User: A tryptophan on one of the target's strands lies in the site this nanobody covers, along with other aromatic and many charged residues. The target is a bacterial DUF6150 family protein.

Target sequence: MAKIFVVDRDYKATVKIFAVDREYKADLLYFEVDRDYKAKGDTNWFYVDREYQASVKIFWVDREYKADIKVFKVDRDFKAKWNKSHAWINRLG

Starting nanobody: QVQLVESGGGLVQPGRSLRLSCAASGYPLSVMDVAWYRQAPGKQRELVASIDNFGRTNYADSVKGRFTISRDNGKNTVYLQMNSLKPEDTAVYYCNVNRVGYWGQGTQVTVSS

This is the structural model for those sequences.
Amino acid sequence: MAKIFVVDRDYKATVKIFAVDREYKADLLYFEVDRDYKAKGDTNWFYVDREYQASVKIFWVDREYKADIKVFKVDRDFKAKWNKSHAWINRLG
Amino acid sequence: QVQLVESGGGLVQPGRSLRLSCAASGYPLSVMDVAWYRQAPGKQRELVASIDNFGRTNYADSVKGRFTISRDNGKNTVYLQMNSLKPEDTAVYYCNVNRVGYWGQGTQVTVSS
């Protein structure tokens, strides 16, 4: 279950994330859910308020080359997927 | 790091309008979820309005129909247009992006006769 805590410094993060402006540029298309039980797999993200609740700590980087994963937020759960094979598959949840 | 600067607050009479600005440097707000929060003295910080990367908006019930959140990607700025202001809207207003866990100085809005 991908329970996401956002950190304010890159050294605190498990994974660094860059938001891209088009679906085809992303490694991962993710869908934000409003309940923790809906956060299935890597692709449905539930944001948590406390670090101990998180499966992964993320940091939003300001340059693509600094990121471990390029992501795009989708508006439907059925659109959420990995666009390609990636080193982080099954490691967010 | 993304830096956020809130501005546009002031002292106004009830029924008047203000437009708040949240300007960012370093990272495009067009791909981020941006939210305005407010905190009145002695109260908890509360969500006022939000806009996601698809342009979908959400509003607190107390401000629906009076406040409008919008984004100008050319200026990398998110706005909160506040119409028909009431004394109960008096607060420090903060912007936040992608649920980052810190807050700037905010901008003071005071609505008083």

How should I read the comparisons?

Expert: Structures and binding effects alike are computed estimates, with no experimental test behind them. Each mutant is made from the current lead and compared with it. Numbering is sequential along each chain, rather than by an antibody scheme.

User: The binder's Arg99, in CDR3, forms a salt bridge with target Glu32 and rests against target Tyr47. Is binding lower or higher after Arg99Gly?

Expert: Lower, by prediction, and the mutant has no reliable pose. Glycine offers neither charge nor a side chain to pack, which probably costs both contacts.

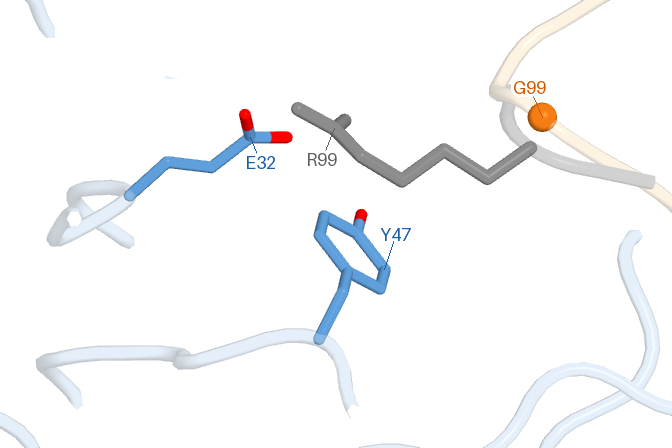
Arg99Gly near target Glu32 and Tyr47, with the old side chain gray, the new one orange and target residues blue. Here and below, any dashes link polar atoms that lie close in one sampled model; the discussion ignores those that don't recur across predictions.

User: Asn98, also in CDR3, lies against the target's tryptophan, Trp60. What is the net effect of Asn98Asp?

Expert: A predicted loss, with the binder's placement uncertain. Aspartate is similar in size, so its charge may be unwelcome beside the aromatic ring.

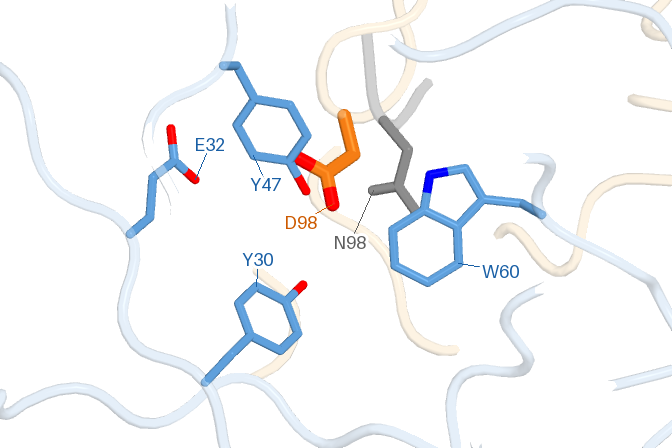
Asn98Asp with target Tyr30, Glu32, Tyr47 and Trp60.

User: Arg56 in CDR2 sits near a like charge, target Arg76. Does Arg56Lys make a better binder?

Expert: No, it is predicted to be about the same, so the starting design stays. Lysine keeps the positive charge and makes no lasting target contact.

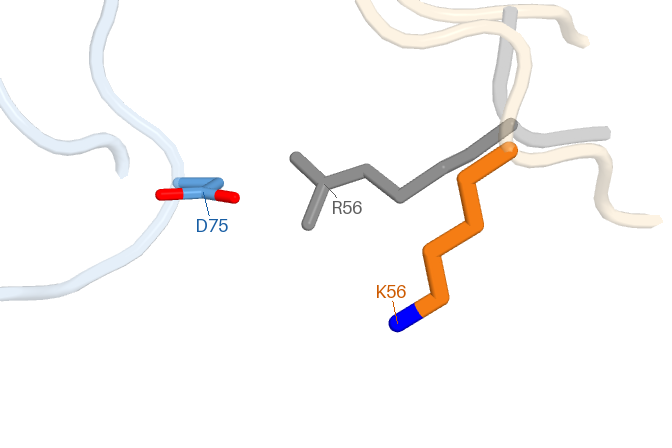
Arg56Lys beside target Asp75.

User: Tyr102 in CDR3 leans on target Asp8. Is binding lower or higher after Tyr102Phe?

Expert: Neither; predicted binding is essentially unchanged, and tyrosine stays. Phenylalanine meets Asp8 too, suggesting the hydroxyl adds little.

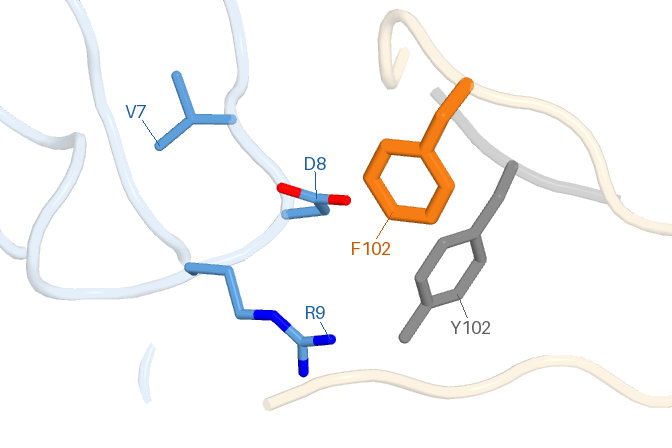
Tyr102Phe with target Val7, Asp8 and Arg9.

User: Back to Arg99, which contacts target Glu32 and Tyr47. What is the net effect of Arg99Asn?

Expert: No net effect is predicted, and arginine stays. Asparagine loses the salt bridge but still meets Tyr47. The binder's Val100 now packs against target Val6, and its Gly101 forms a backbone hydrogen bond with that valine, perhaps compensating.

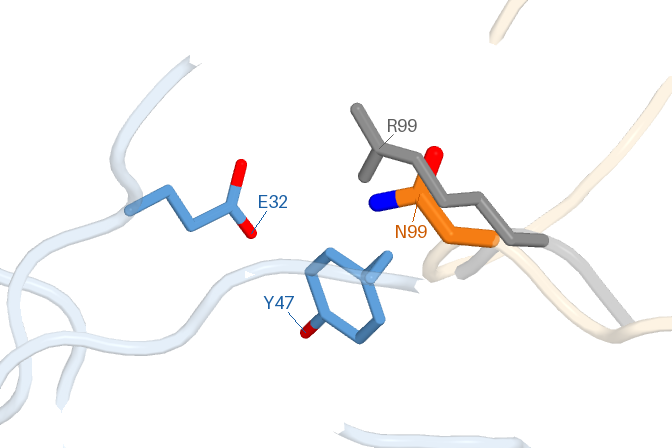
Arg99Asn with target Glu32 and Tyr47.

User: Met32 in CDR1 has no consistent target contact, and Val100 in CDR3 grazes target Val6. Do Met32Leu and Val100Ser together make a better binder?

Expert: Yes, in the predictions, and this mutant becomes the current lead. Leu32 brushes target Ala19, Ser100 still grazes Val6, and the binder's Tyr102 loses its packing with target Asp8. These contacts don't explain the gain, and neither mutation can be credited alone.

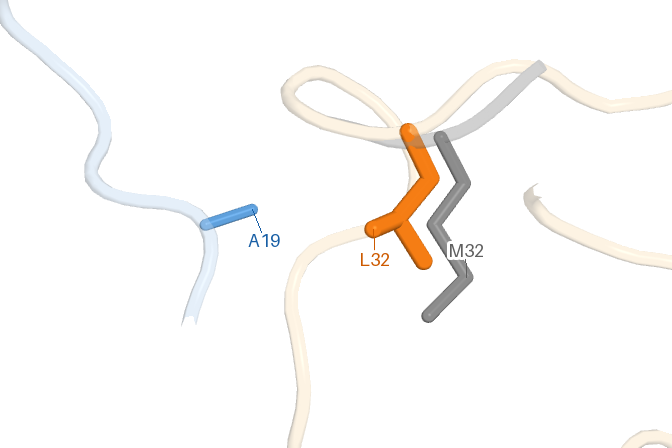
Met32Leu, one of the pair, beside target Ala19.

User: In this lead, Arg56 lies against target Asp75 and near the like charge of target Lys73. Is binding lower or higher after Arg56Trp?

Expert: It is predicted to be lower. Tryptophan finds no stable contact, and a bulky neutral ring probably suits the acidic Asp75 less than arginine does.

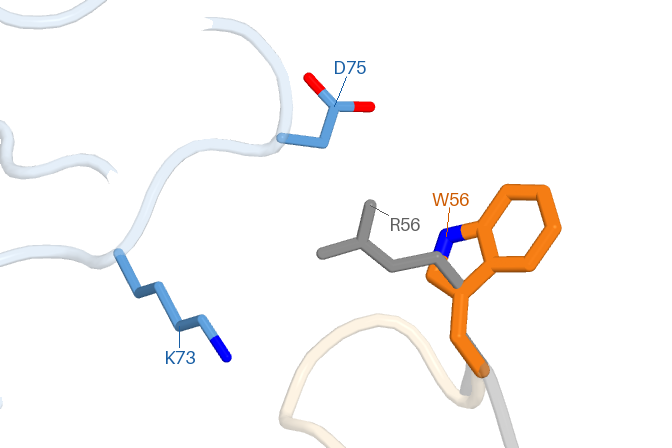
Arg56Trp with target Lys73 and Asp75.

User: Phe54 in CDR2 covers target Lys73, Val74 and Asp75. What is the net effect of Phe54Tyr?

Expert: Essentially none is predicted, so the lead is unchanged. Tyrosine keeps the packing with Val74 and Asp75, though not Lys73, and its similar ring seems to do much the same job.

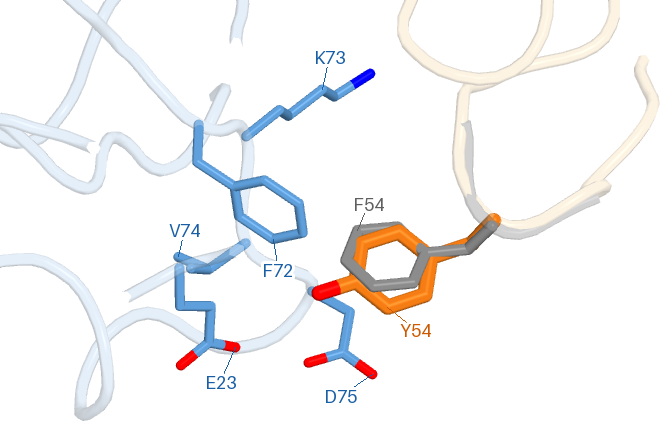
Phe54Tyr with target Glu23, Phe72, Lys73, Val74 and Asp75.

User: Asn53 in CDR2 rests on target Lys73 and hydrogen-bonds to its backbone. Gly101 in CDR3 lightly touches target Val6, Val7 and Asp8. Do Asn53Ser and Gly101Val make a better binder?

Expert: No, a worse one is predicted. Serine only skims Lys73, without the hydrogen bond, while valine packs against Asp8. Serine may be too short, or valine may crowd the loop; the pair can't separate these.

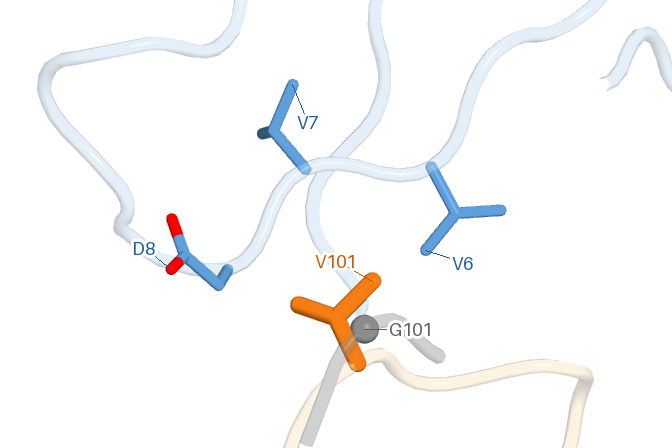
Gly101Val, one of the pair, with target Val6, Val7 and Asp8.

User: Asn98 now both packs against target Trp60 and has a backbone hydrogen bond to it. Is binding lower or higher after Asn98Gly?

Expert: Predicted binding is higher, making this the current lead. The hydrogen bond survives. The binder's Leu32 now reaches Trp60, its Tyr27 meets target Val61, and its Gly101 bonds backbone to backbone with target Val6. Removing the side chain may let the loops settle closer.

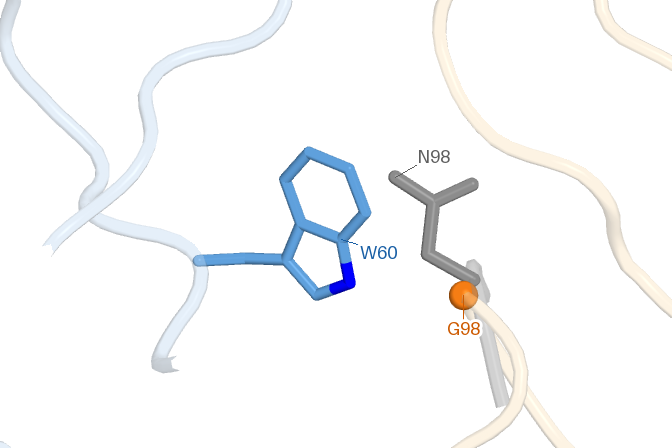
Asn98Gly beside target Trp60.

User: With Gly98 in place, Phe54 touches target Phe72, Lys73, Val74 and Asp75. What is the net effect of Phe54Tyr here?

Expert: A predicted gain, and this mutant takes over as lead. Tyrosine packs against just Phe72 and Asp75, so the contacts don't account for it. The same mutation was neutral before Gly98, suggesting its value depends on how the binder sits.

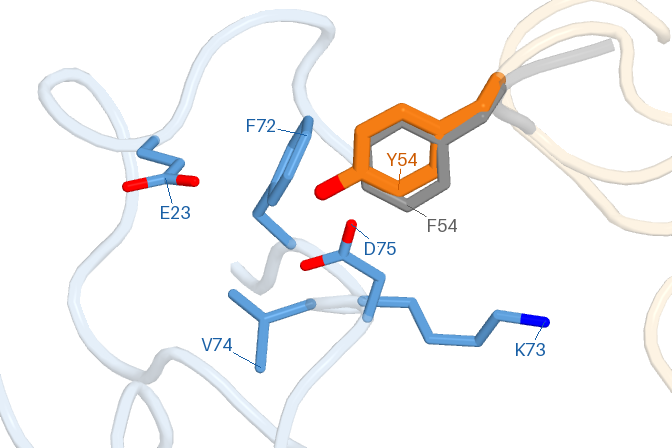
Phe54Tyr in the Gly98 background, with target Glu23, Phe72, Lys73, Val74 and Asp75.

User: Asn53 hydrogen-bonds to the backbone of target Lys73, and Gly98 has its backbone bond to target Trp60. Do Asn53Glu and Gly98Ile make a better binder?

Expert: No, the prediction is far worse, with no trustworthy pose. Glutamate cannot donate a side-chain hydrogen bond as asparagine can, and isoleucine may crowd Trp60. Either or both could be responsible.

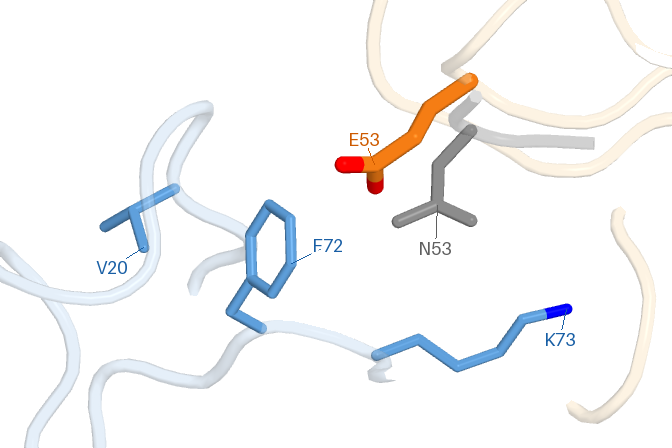
Asn53Glu, with the mutant laid onto the earlier design's pose, near target Val20, Phe72 and Lys73.

User: Val31 in CDR1 sits against target Ala19 and Asp21, while Arg99 still contacts target Glu32 and Tyr47. Is binding lower or higher after Val31Tyr with Arg99Leu?

Expert: Much lower, as modelled, and no dependable pose emerges. Tyrosine may be too large for valine's place, and leucine cannot pair with Glu32, but their shares are unknown.

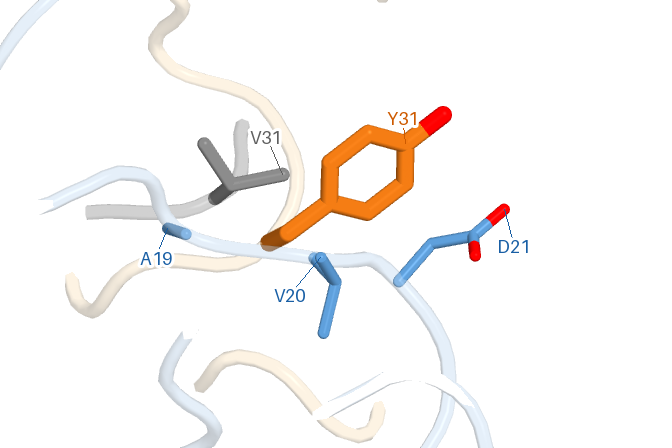
Val31Tyr, one of the pair, with target Ala19, Val20 and Asp21.

User: What is the net effect of Arg99Gln alone, at that same contact with target Glu32 and Tyr47?

Expert: A net loss in predicted binding. Glutamine keeps the Tyr47 packing but loses the salt bridge. Asparagine did likewise without penalty in the starting design, but it came with new contacts nearby, and none appear here.

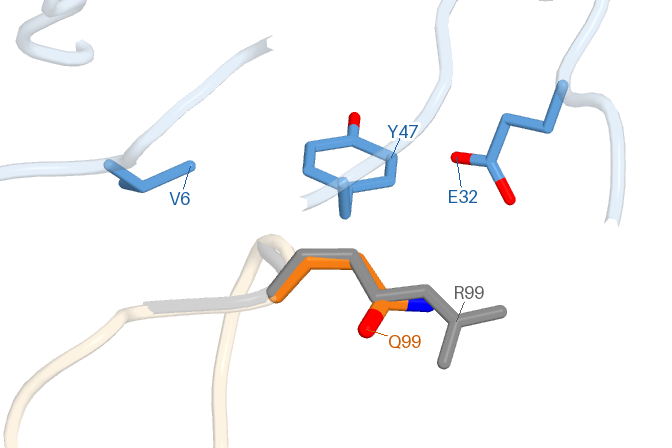
Arg99Gln with target Val6, Glu32 and Tyr47.

User: Arg56 forms a salt bridge with target Asp75 in the current lead. Does Arg56Pro make a better binder?

Expert: No, it is expected to be far worse. Proline has no lasting target contact, and the binder's Asn53 loses its hydrogen bond to target Lys73, although the binder's Asp52 gains a salt bridge with that lysine. Besides removing the charge, proline may distort CDR2.

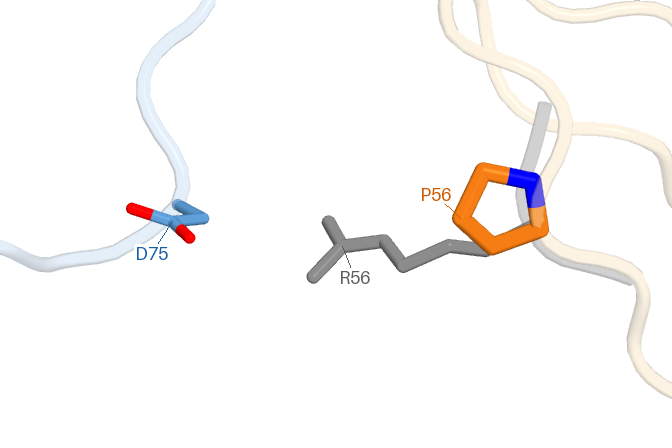
Arg56Pro beside target Asp75.

User: Is binding lower or higher when Arg99Trp replaces the arginine touching target Glu32 and Tyr47?

Expert: Far lower, the predictions say, and the binder has no convincing placement. The rigid ring cannot form the salt bridge and may not fit where a flexible chain did.

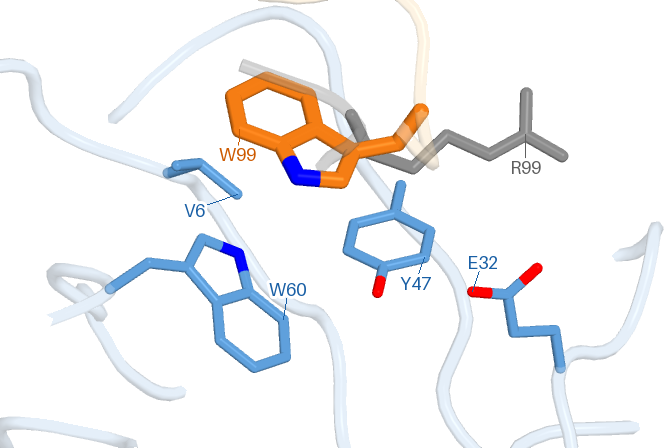
Arg99Trp with target Val6, Glu32, Tyr47 and Trp60.

User: Ser100 skims target Val6, and Gly101 shares a backbone hydrogen bond with it. What is the net effect of Ser100Gly with Gly101Ala?

Expert: A computed loss. Gly100 grazes target Val6 and Asp8, while Ala101 meets target Trp60 and lacks the backbone bond. The binder's Tyr102 leaves target Phe5 and Asp8. Its Leu32 gains target Ala19, but its Arg56 and Arg99 approach the positive target Lys73. The binder seems to shift, through either mutation or both.

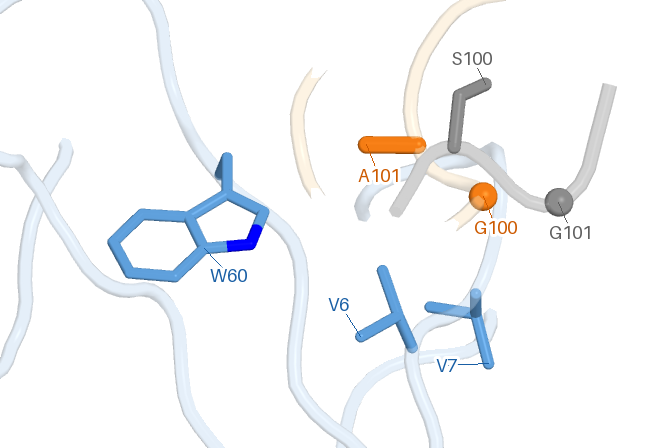
Ser100Gly and Gly101Ala, with the old binder laid onto the new pose, near target Val6, Val7 and Trp60.

User: Does Gly101Phe alone, at that backbone contact with target Val6, make a better binder?

Expert: No, predicted binding is weaker. Phenylalanine packs against target Phe5 and Asp49, and the binder's Leu32 gains target Ala19, but the backbone bond goes and the binder's Tyr102 loses Phe5. All three mutants with a side chain at 101 fare worse, suggesting that close backbone pairing needs glycine, though only this one isolates the position.

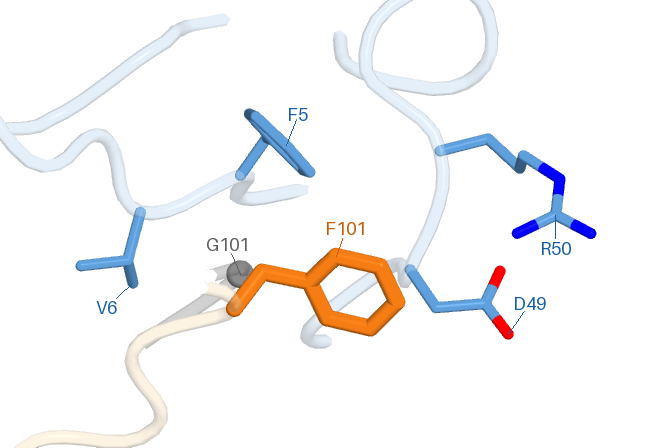
Gly101Phe with target Phe5, Val6, Asp49 and Arg50.

User: Which design is best overall?

Expert: The current lead, carrying Met32Leu, Phe54Tyr, Asn98Gly and Val100Ser. It is predicted to bind far better than the start, with moderate confidence in the modelled interface.

Final sequence: QVQLVESGGGLVQPGRSLRLSCAASGYPLSVLDVAWYRQAPGKQRELVASIDNYGRTNYADSVKGRFTISRDNGKNTVYLQMNSLKPEDTAVYYCNVGRSGYWGQGTQVTVSS

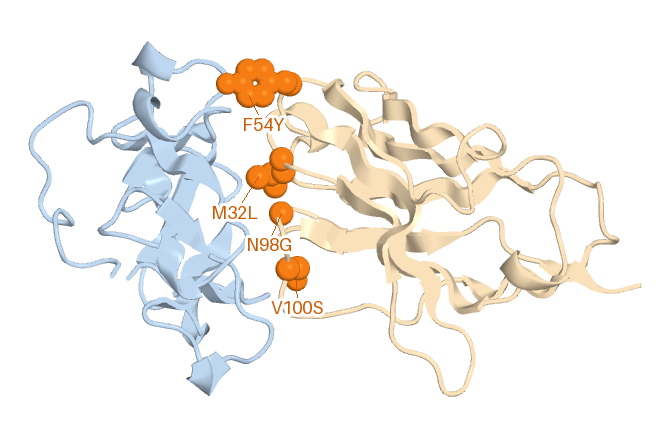
The whole final complex, with the target pale blue, the binder pale orange and side chains that differ from the start as orange spheres.

User: What does this target want from a binder?

Expert: The predictions favor a close backbone fit in CDR3, with glycines at binder positions 98 and 101 hydrogen-bonding to target Trp60 and Val6. The binder's Tyr27 and Leu32 pack against that tryptophan, Val31 against target Ala19 and Asp21, and an aromatic ring at 102 against target Phe5, Val7 and Asp8.

They favor arginine at 99 for target Glu32 and Tyr47, although asparagine was tolerated early on. In CDR2 they favor a positive residue at 56 near target Asp75, tyrosine at 54 once Gly98 is present, and keeping Asn53 for the backbone of target Lys73. The binder's Gln1 and Asp33 also bond to target Arg9 and Lys73, respectively, but neither was varied.

They disfavor aspartate at 98, added bulk at 101, glycine, glutamine or tryptophan at 99, and tryptophan or proline at 56. Tyrosine at 31, serine or glutamate at 53, isoleucine at 98 and leucine at 99 are suspect too, though each was tried only in a pair.